The starting design is a 90-residue minibinder that lays its second helix across the target, with its third strand and nearby loops adding contacts along one side. The target is the EIIA 2 component of a bacterial phosphoenolpyruvate-dependent sugar phosphotransferase system. All structures here are predicted, and the effect of each sequence change is computed rather than measured.

Target sequence: MDANVFSKANILFDHDSQTQEEAFHAIAEHVNKLGYADSVDSFFTGLMNREKETTTGFKNGIAIPHSNDASVKRPGLFVIKFDHQIEWNALDKKPVQVAIALSIPQEGSKEHLRLLSKIARKLMDEDFTKIILENDDPDILAQAINEI

Starting design: SLFDKNYKVEVSAKGLYASLEVKDGIATVEVAQVEEPRTKKQFRKRKKEFLHLLRMLKDALLKNYPKGSADYREVKKVMDEIIKKLEADQ

This is the structural model for those sequences.
Amino acid sequence: MDANVFSKANILFDHDSQTQEEAFHAIAEHVNKLGYADSVDSFFTGLMNREKETTTGFKNGIAIPHSNDASVKRPGLFVIKFDHQIEWNALDKKPVQVAIALSIPQEGSKEHLRLLSKIARKLMDEDFTKIILENDDPDILAQAINEI
Amino acid sequence: SLFDKNYKVEVSAKGLYASLEVKDGIATVEVAQVEEPRTKKQFRKRKKEFLHLLRMLKDALLKNYPKGSADYREVKKVMDEIIKKLEADQ
Repeated sequence: MDANVFSKANILFDHDSQTQEEAFHAIAEHVNKLGYADSVDSFFTGLMNREKETTTGFKNGIAIPHSNDASVKRPGLFVIKFDHQIEWNALDKKPVQVAIALSIPQEGSKEHLRLLSKIARKLMDEDFTKIILENDDPDILAQAINEI
Repeated sequence: SLFDKNYKVEVSAKGLYASLEVKDGIATVEVAQVEEPRTKKQFRKRKKEFLHLLRMLKDALLKNYPKGSADYREVKKVMDEIIKKLEADQ
């Protein structure tokens, strides 16, 4: 995977978030800190607005929050591991422990949706999801993400 | 007018799959599935999970096209056909 889209710096270990709103804000702060979006509040609102359409919570403690908010400057993939289980109205009704987040620029978004499709394919792979859920080593996590 | 050349569509069922494609006008999607369910109950559960992801991809893809445009209508039509074929499989 392109190092500009994902690197180990894009992995966040979140110790404090207990709610989805807190998680979205922590993600937006991380995305902005790394320069993928120009505005924390704008990207945060983009995540909230996308979530209102349908849940991004999938199954087995994994969610895929994503936004093509106008503040997005670069396509990015981020992995957030939460210490707390977070209610996300997920498809299997279980709380979330890992978010695989995406920033999607509005320019060229047709091409960037291929990444979302590849992630969706990997979410059906139980070997992949097991690695993401069970490991806290950034090198192991990054290796798994780079194989998307 | 999604540049009415190239194309694809697809579907499948037991191993799920999906697709769409198009190509020079772009579009794309895909998905897949590695494991085949062993029971009808397992298949119905996997199908529900798969369709959730597929609908997410449809919605994300449609945001690239103005509502009411010919391209929006065509992408939506094809994605809805794929979804309906997968929903109908028991």

Along the binder's second helix, Leu53, Met56 and Leu57 cover a largely nonpolar target surface that includes Phe58, Ile64, Leu116, Ala120 and Met124. Polar contacts flank this patch, including salt bridges from binder Glu49 and Lys63 to target Lys59 and Glu53, respectively. This is the initial working design, and every substitution below is made in the binder.

Combining Glu49Met in the second helix with Tyr65Asp in the following loop gives a variant that ranks far worse. Glu49 pairs with target Lys59 and touches Phe58 and Leu91, while Tyr65 rests against target Lys110. Methionine cannot form the salt bridge and aspartate lacks the ring, but the variant has no reliable placement to show which change matters.

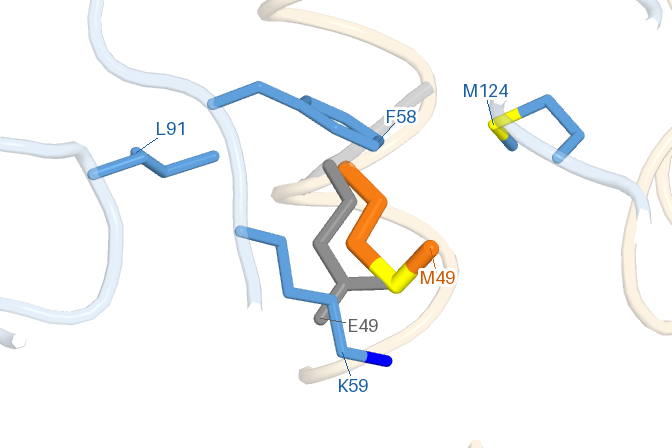
Glu49Met near target Phe58, Lys59, Leu91 and Met124, with the old side chain in gray, the new one in orange and target residues in blue. The close-ups each come from a single predicted structure, whose polar contacts are dashed; the text follows the consensus of the predictions, so the two can differ.

With Gln33Gly in a loop and Leu61Met in the second helix, the ranking is essentially unchanged. Glycine gives up the contact with target Met124, which binder Val34 takes over, and methionine meets target Leu113 as leucine does. Binder Val29 loses its backbone hydrogen bond to target Ser117. The working design stays the same.

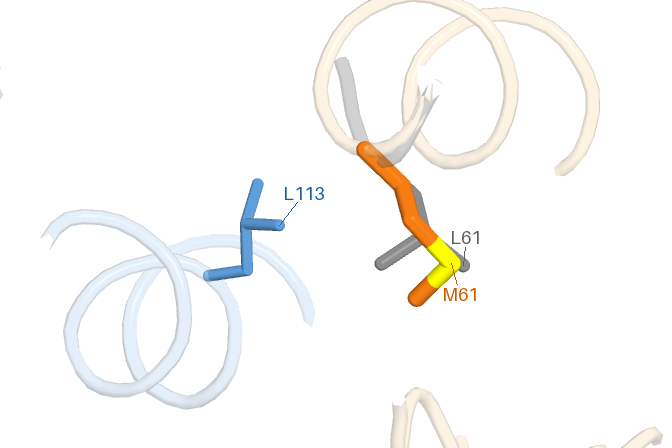
Leu61Met beside target Leu113.

Phe50Tyr and Leu57Met, both in the second helix, together score far below the working design. Each keeps its target partners: Met124 for position 50, and Leu116, Ser117 and Ala120 for position 57. However, binder Leu53 loses target Leu123 and binder Met56 loses target Leu116, suggesting that even conservative changes can loosen the central packing.

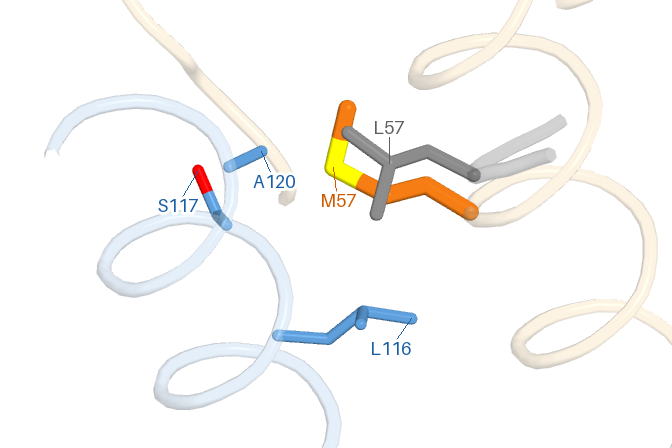
Leu57Met with target Leu116, Ser117 and Ala120.

Leu54Ile, alone in the same helix, ranks far worse. Leu54 has no persistent target contact, so the interface does not explain why the variant cannot be placed with confidence. Isoleucine branches closer to the backbone and may disturb the helix or its packing within the binder.

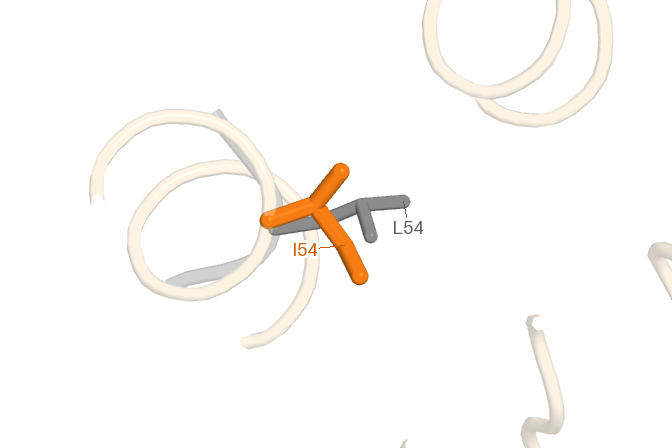
Leu54Ile, with no target residue near enough to draw.

The helical substitutions His52Gln, Met56Tyr and Leu57His jointly score far below the working design. His52 hydrogen-bonds to the backbone of target Thr55 and touches Phe58 and Leu91, while Met56 lies against target Ile64, His66 and Leu116. Polar rings at 56 and 57 may fit poorly in the nonpolar patch, although no dependable pose emerges to support this.

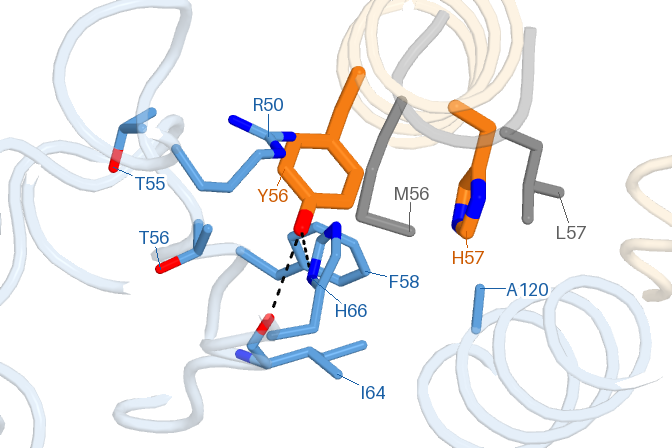
Met56Tyr and Leu57His near target Thr55, Phe58, Ile64, His66 and Ala120.

Glu49Asp with Asn64Tyr, toward opposite ends of that helix, also ranks far worse. Aspartate keeps the salt bridge to target Lys59. Tyrosine abandons the asparagine's hydrogen bond to target Ser109 and reaches Ile104, Gln106, His112, Leu113 and the backbone of Pro105. The binder shifts, losing its contacts with target His66 and Arg121, so the ring may gain partners at the expense of the overall fit.

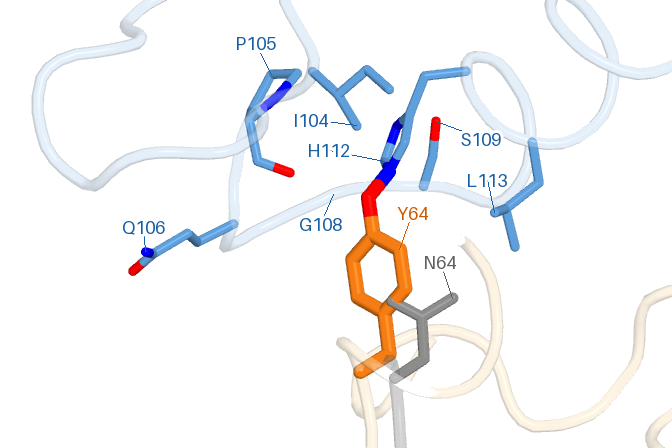
Asn64Tyr among target Ile104, Pro105, Gln106, Ser109, His112 and Leu113.

Pairing Gln33Gly with Glu49Gly yields a variant that ranks better and becomes the working design. Position 33 again releases target Met124, while Gly49 forfeits the salt bridge and only grazes target Phe58, Lys59 and Leu91. Binder His52 gains a hydrogen bond to the backbone of target Gly57, perhaps because the helix can settle closer. The earlier neutral pairing of Gln33Gly points toward position 49, though neither change is isolated.

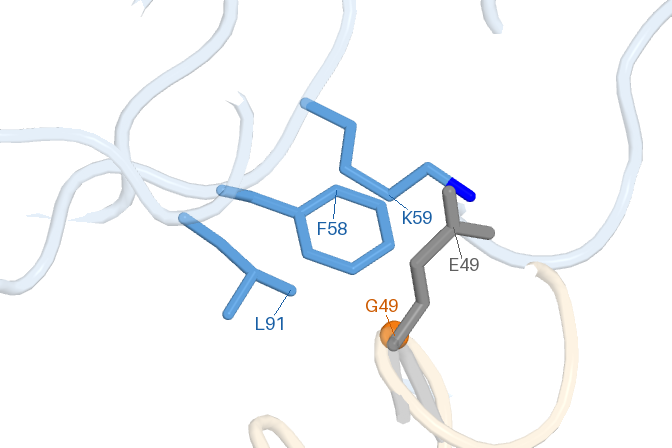
Glu49Gly opposite target Phe58, Lys59 and Leu91.

Ile26Gly and Glu30Asp in the third strand, combined with Met56Phe in the second helix, score far below this design. Ile26 contacts target Lys110, Glu30 brushes target Ser117 and Arg121, and Met56 meets target Ile64 and His66. Glycine could weaken the strand, or the rigid ring could crowd the interface, but the variant's position is too uncertain to tell.

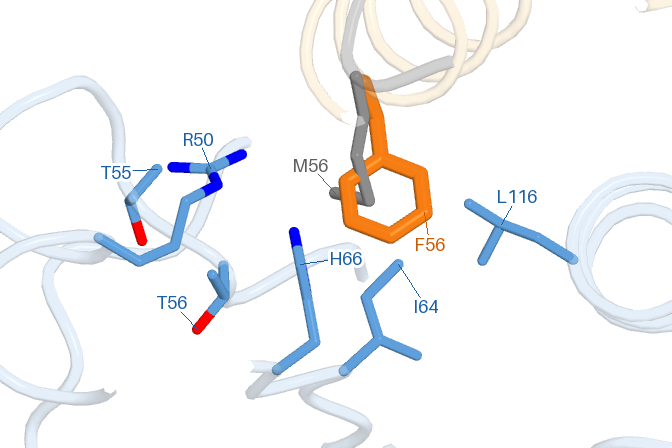
Met56Phe near target Thr55, Thr56, Ile64, His66 and Leu116.

Asp89Glu, in the C-terminal loop, leaves the ranking about level and is not retained. Neither side chain engages the target steadily, and the charge is conserved.

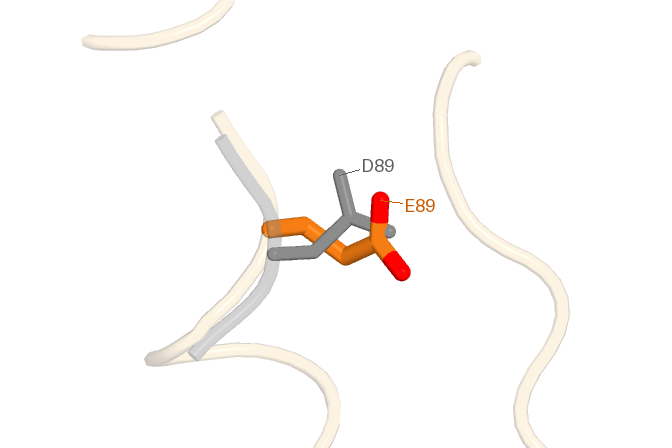
Asp89Glu, with no target residue close enough to show.

When Gly49Met, Phe50Val and His52Val are made together in the second helix, the design ranks far worse. Met49 reaches target Phe58, Lys59 and Met124, and Val50 still touches Met124. Val52 keeps target Phe58 and Leu91 but leaves Thr55 and Gly57, while binder Leu53 loses target Leu123. Added bulk at 49 and the loss of both rings are all plausible causes.

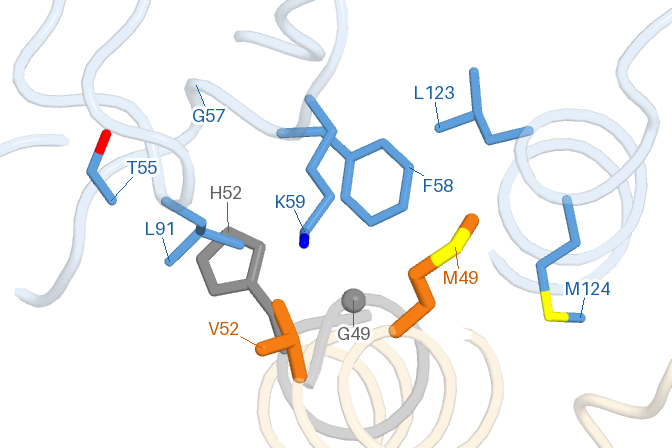
His52Val and Gly49Met with target Thr55, Gly57, Phe58, Lys59, Leu91 and Met124.

The loop substitution Ala32Gly, accompanied by Leu61Met, scores on a par with the working design and is not kept. Contact from position 32 to target Arg121 fades, methionine maintains the contact with target Leu113, and binder Val31 gains a backbone hydrogen bond to target Ser117. These small changes may offset one another.

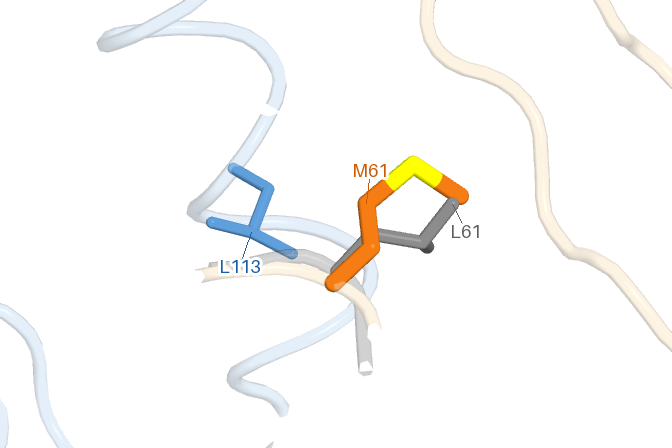
Leu61Met against target Leu113.

Val9Arg in the first strand, Arg46Asn in the loop before the second helix, and Leu61Met together rank better, and all three are carried forward. Position 9 stays clear of the target, and Met61 remains on target Leu113. Whereas Arg46 only skims target Met124, Asn46 rests against it and hydrogen-bonds to target Lys59, a cation that should suit a neutral amide better than another positive charge. The binder also shifts, bringing its Leu16 and Val31 onto target Leu113 while its Ile26 leaves target Lys110. The gain cannot be assigned to one substitution.

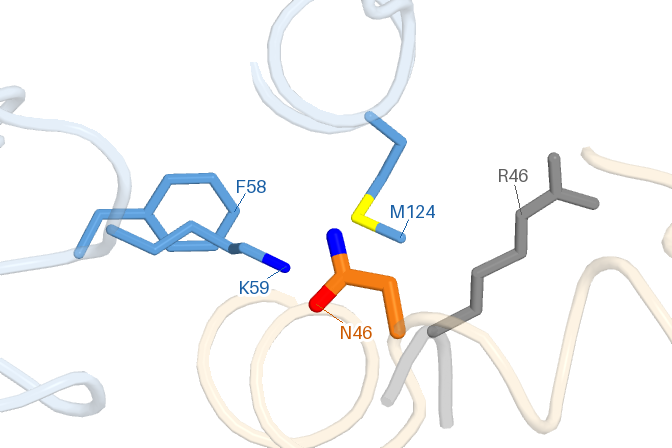
Arg46Asn with target Phe58, Lys59 and Met124.

Arg38Tyr in the fourth strand plus His52Ser makes no appreciable difference to the ranking, and neither is adopted. Tyr38 packs more fully on target Met124, while Ser52 loses the hydrogen bond to target Thr55 and has only marginal contact with Leu91. Either that bond contributes little or the tyrosine compensates.

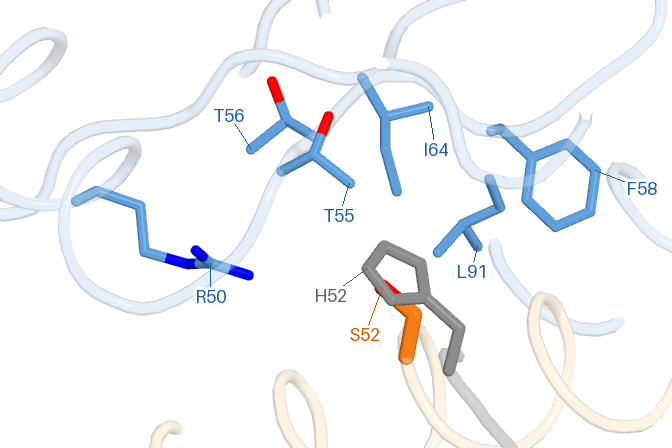
His52Ser near target Thr55, Thr56, Phe58, Ile64 and Leu91.

Val78Lys, in the third helix, scores below the working design. Neither residue has a steady target contact, yet binder Leu16 and Val31 leave target Leu113, and earlier contacts such as binder Ile26 with target Lys110 return. A charge replacing a nonpolar side chain may alter the binder's own packing and thereby its seating.

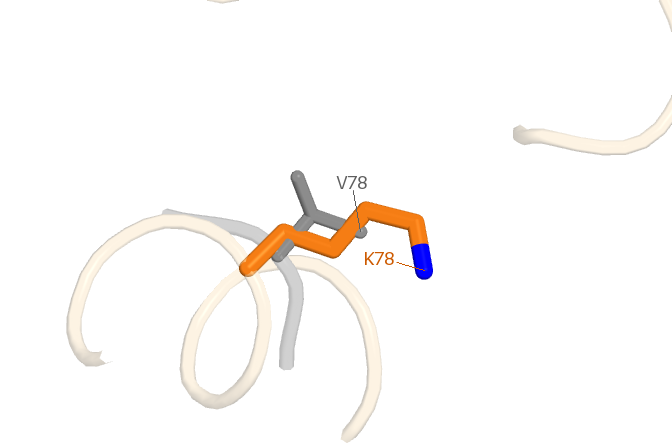
Val78Lys, too distant for any target residue to be drawn.

His52Phe on its own ranks better and enters the working design. Histidine offers a hydrogen bond to target Thr55 and contact with Leu91, whereas phenylalanine spreads over target Thr55, Thr56, Gly57, Phe58 and Leu91. The broad nonpolar ring apparently gains more by covering these loops than it loses with the hydrogen bond.

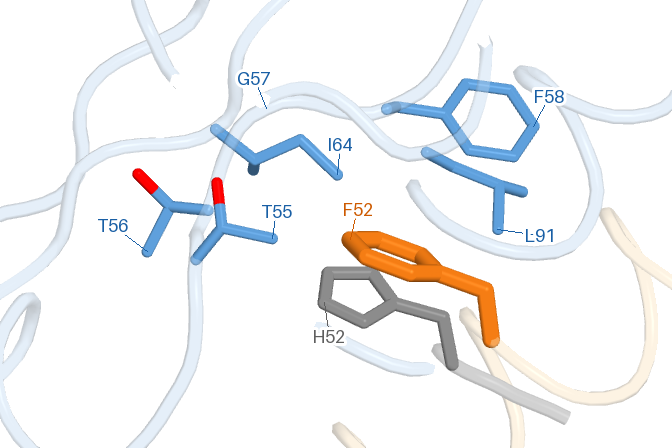
His52Phe against target Thr55, Thr56, Gly57, Phe58, Ile64 and Leu91.

A variant carrying the strand substitutions Val31Leu and Arg38Ile along with Phe52Ile ranks far worse. Leu31 loses valine's backbone hydrogen bond to target Ser117 and hardly reaches Leu113, and position 38 loses its faint contact with target Met124. Ile52 touches target Thr56, Ile64 and Leu91 but uncovers Thr55, Gly57 and Phe58. Binder Gly33 also loses its backbone bond to target Arg114, so both the strand and the helix may contribute to the decline.

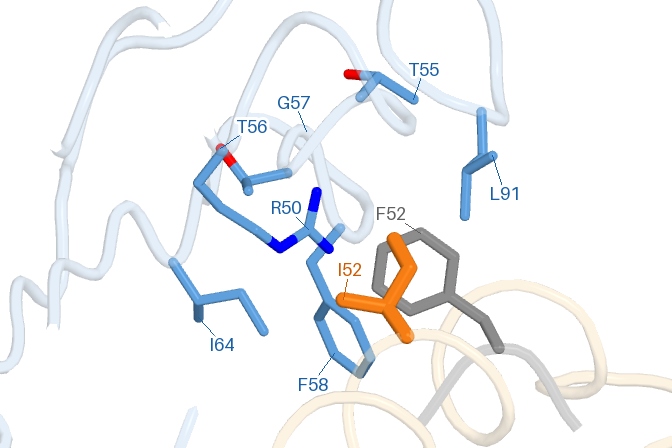
Phe52Ile with target Thr55, Thr56, Gly57, Phe58, Ile64 and Leu91.

Asn46Leu and Leu57Phe together score far below the working design. Leu46 keeps target Met124 but cannot hydrogen-bond to Lys59. Phe57 trades target Ala120 for Leu113, and the binder moves so that its Leu16 and Val31 lose that same target leucine. The ring may be too bulky here, though the missing hydrogen bond could also matter.

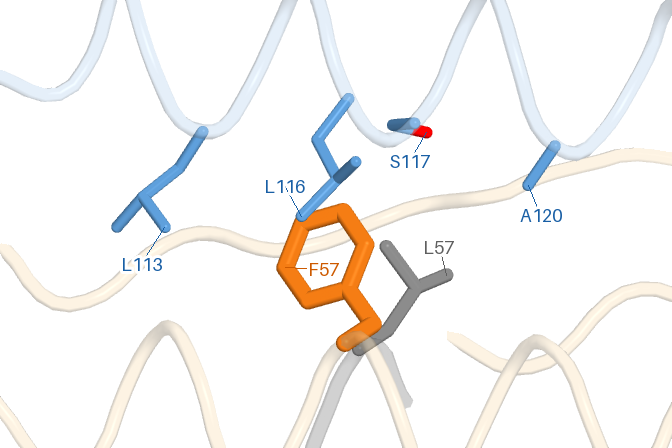
Leu57Phe beside target Leu113, Leu116, Ser117 and Ala120.

The best design overall carries Val9Arg, Gln33Gly, Arg46Asn, Glu49Gly, His52Phe and Leu61Met. It ranks far better than the start, and its interface is predicted with confidence.

Final design: SLFDKNYKREVSAKGLYASLEVKDGIATVEVAGVEEPRTKKQFRKNKKGFLFLLRMLKDAMLKNYPKGSADYREVKKVMDEIIKKLEADQ

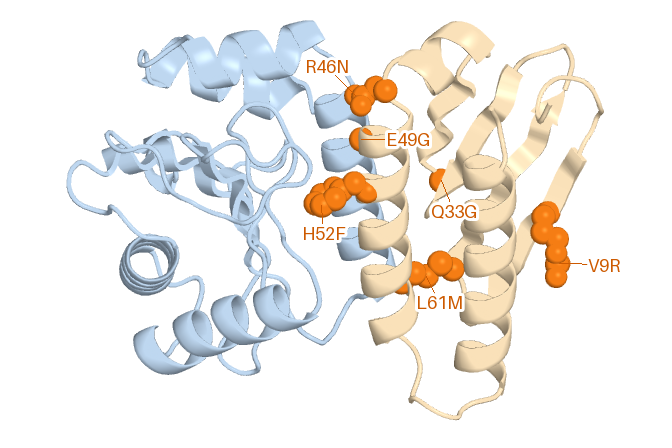
The final complex, with the target in pale blue, the binder in pale orange and side chains that differ from the start as orange spheres.

Against this target, the predictions favor a helix with a closely fitted nonpolar face. Binder Leu53, Met56 and Leu57 cover the patch around target Phe58, Ile64, Leu116 and Ala120, and binder Phe50 meets target Met124. The best-supported addition is phenylalanine at binder position 52, lying over target Thr55 to Phe58 and Leu91. Glycine appears to suit position 49, even at the cost of a salt bridge, while position 61 accepts leucine or methionine against target Leu113.

At the edges, the favored design uses binder Asn46 and Asn64 to hydrogen-bond to target Lys59 and Ser109, and binder Lys45 and Lys63 to pair with target Glu126 and Glu53. Binder Leu16 and Val31 add nonpolar cover on target Leu113, while the binder backbone from Val31 to Glu35 bonds to target Arg114, Ser117 and Arg121. The predictions argue against rings at binder positions 56, 57 and 64, methionine at 49 or 57, and branched aliphatic residues at 52, although all were tried only in combination. They also disfavor isoleucine at 54 and lysine at 78, which lower the ranking on their own at positions with no steady target contact.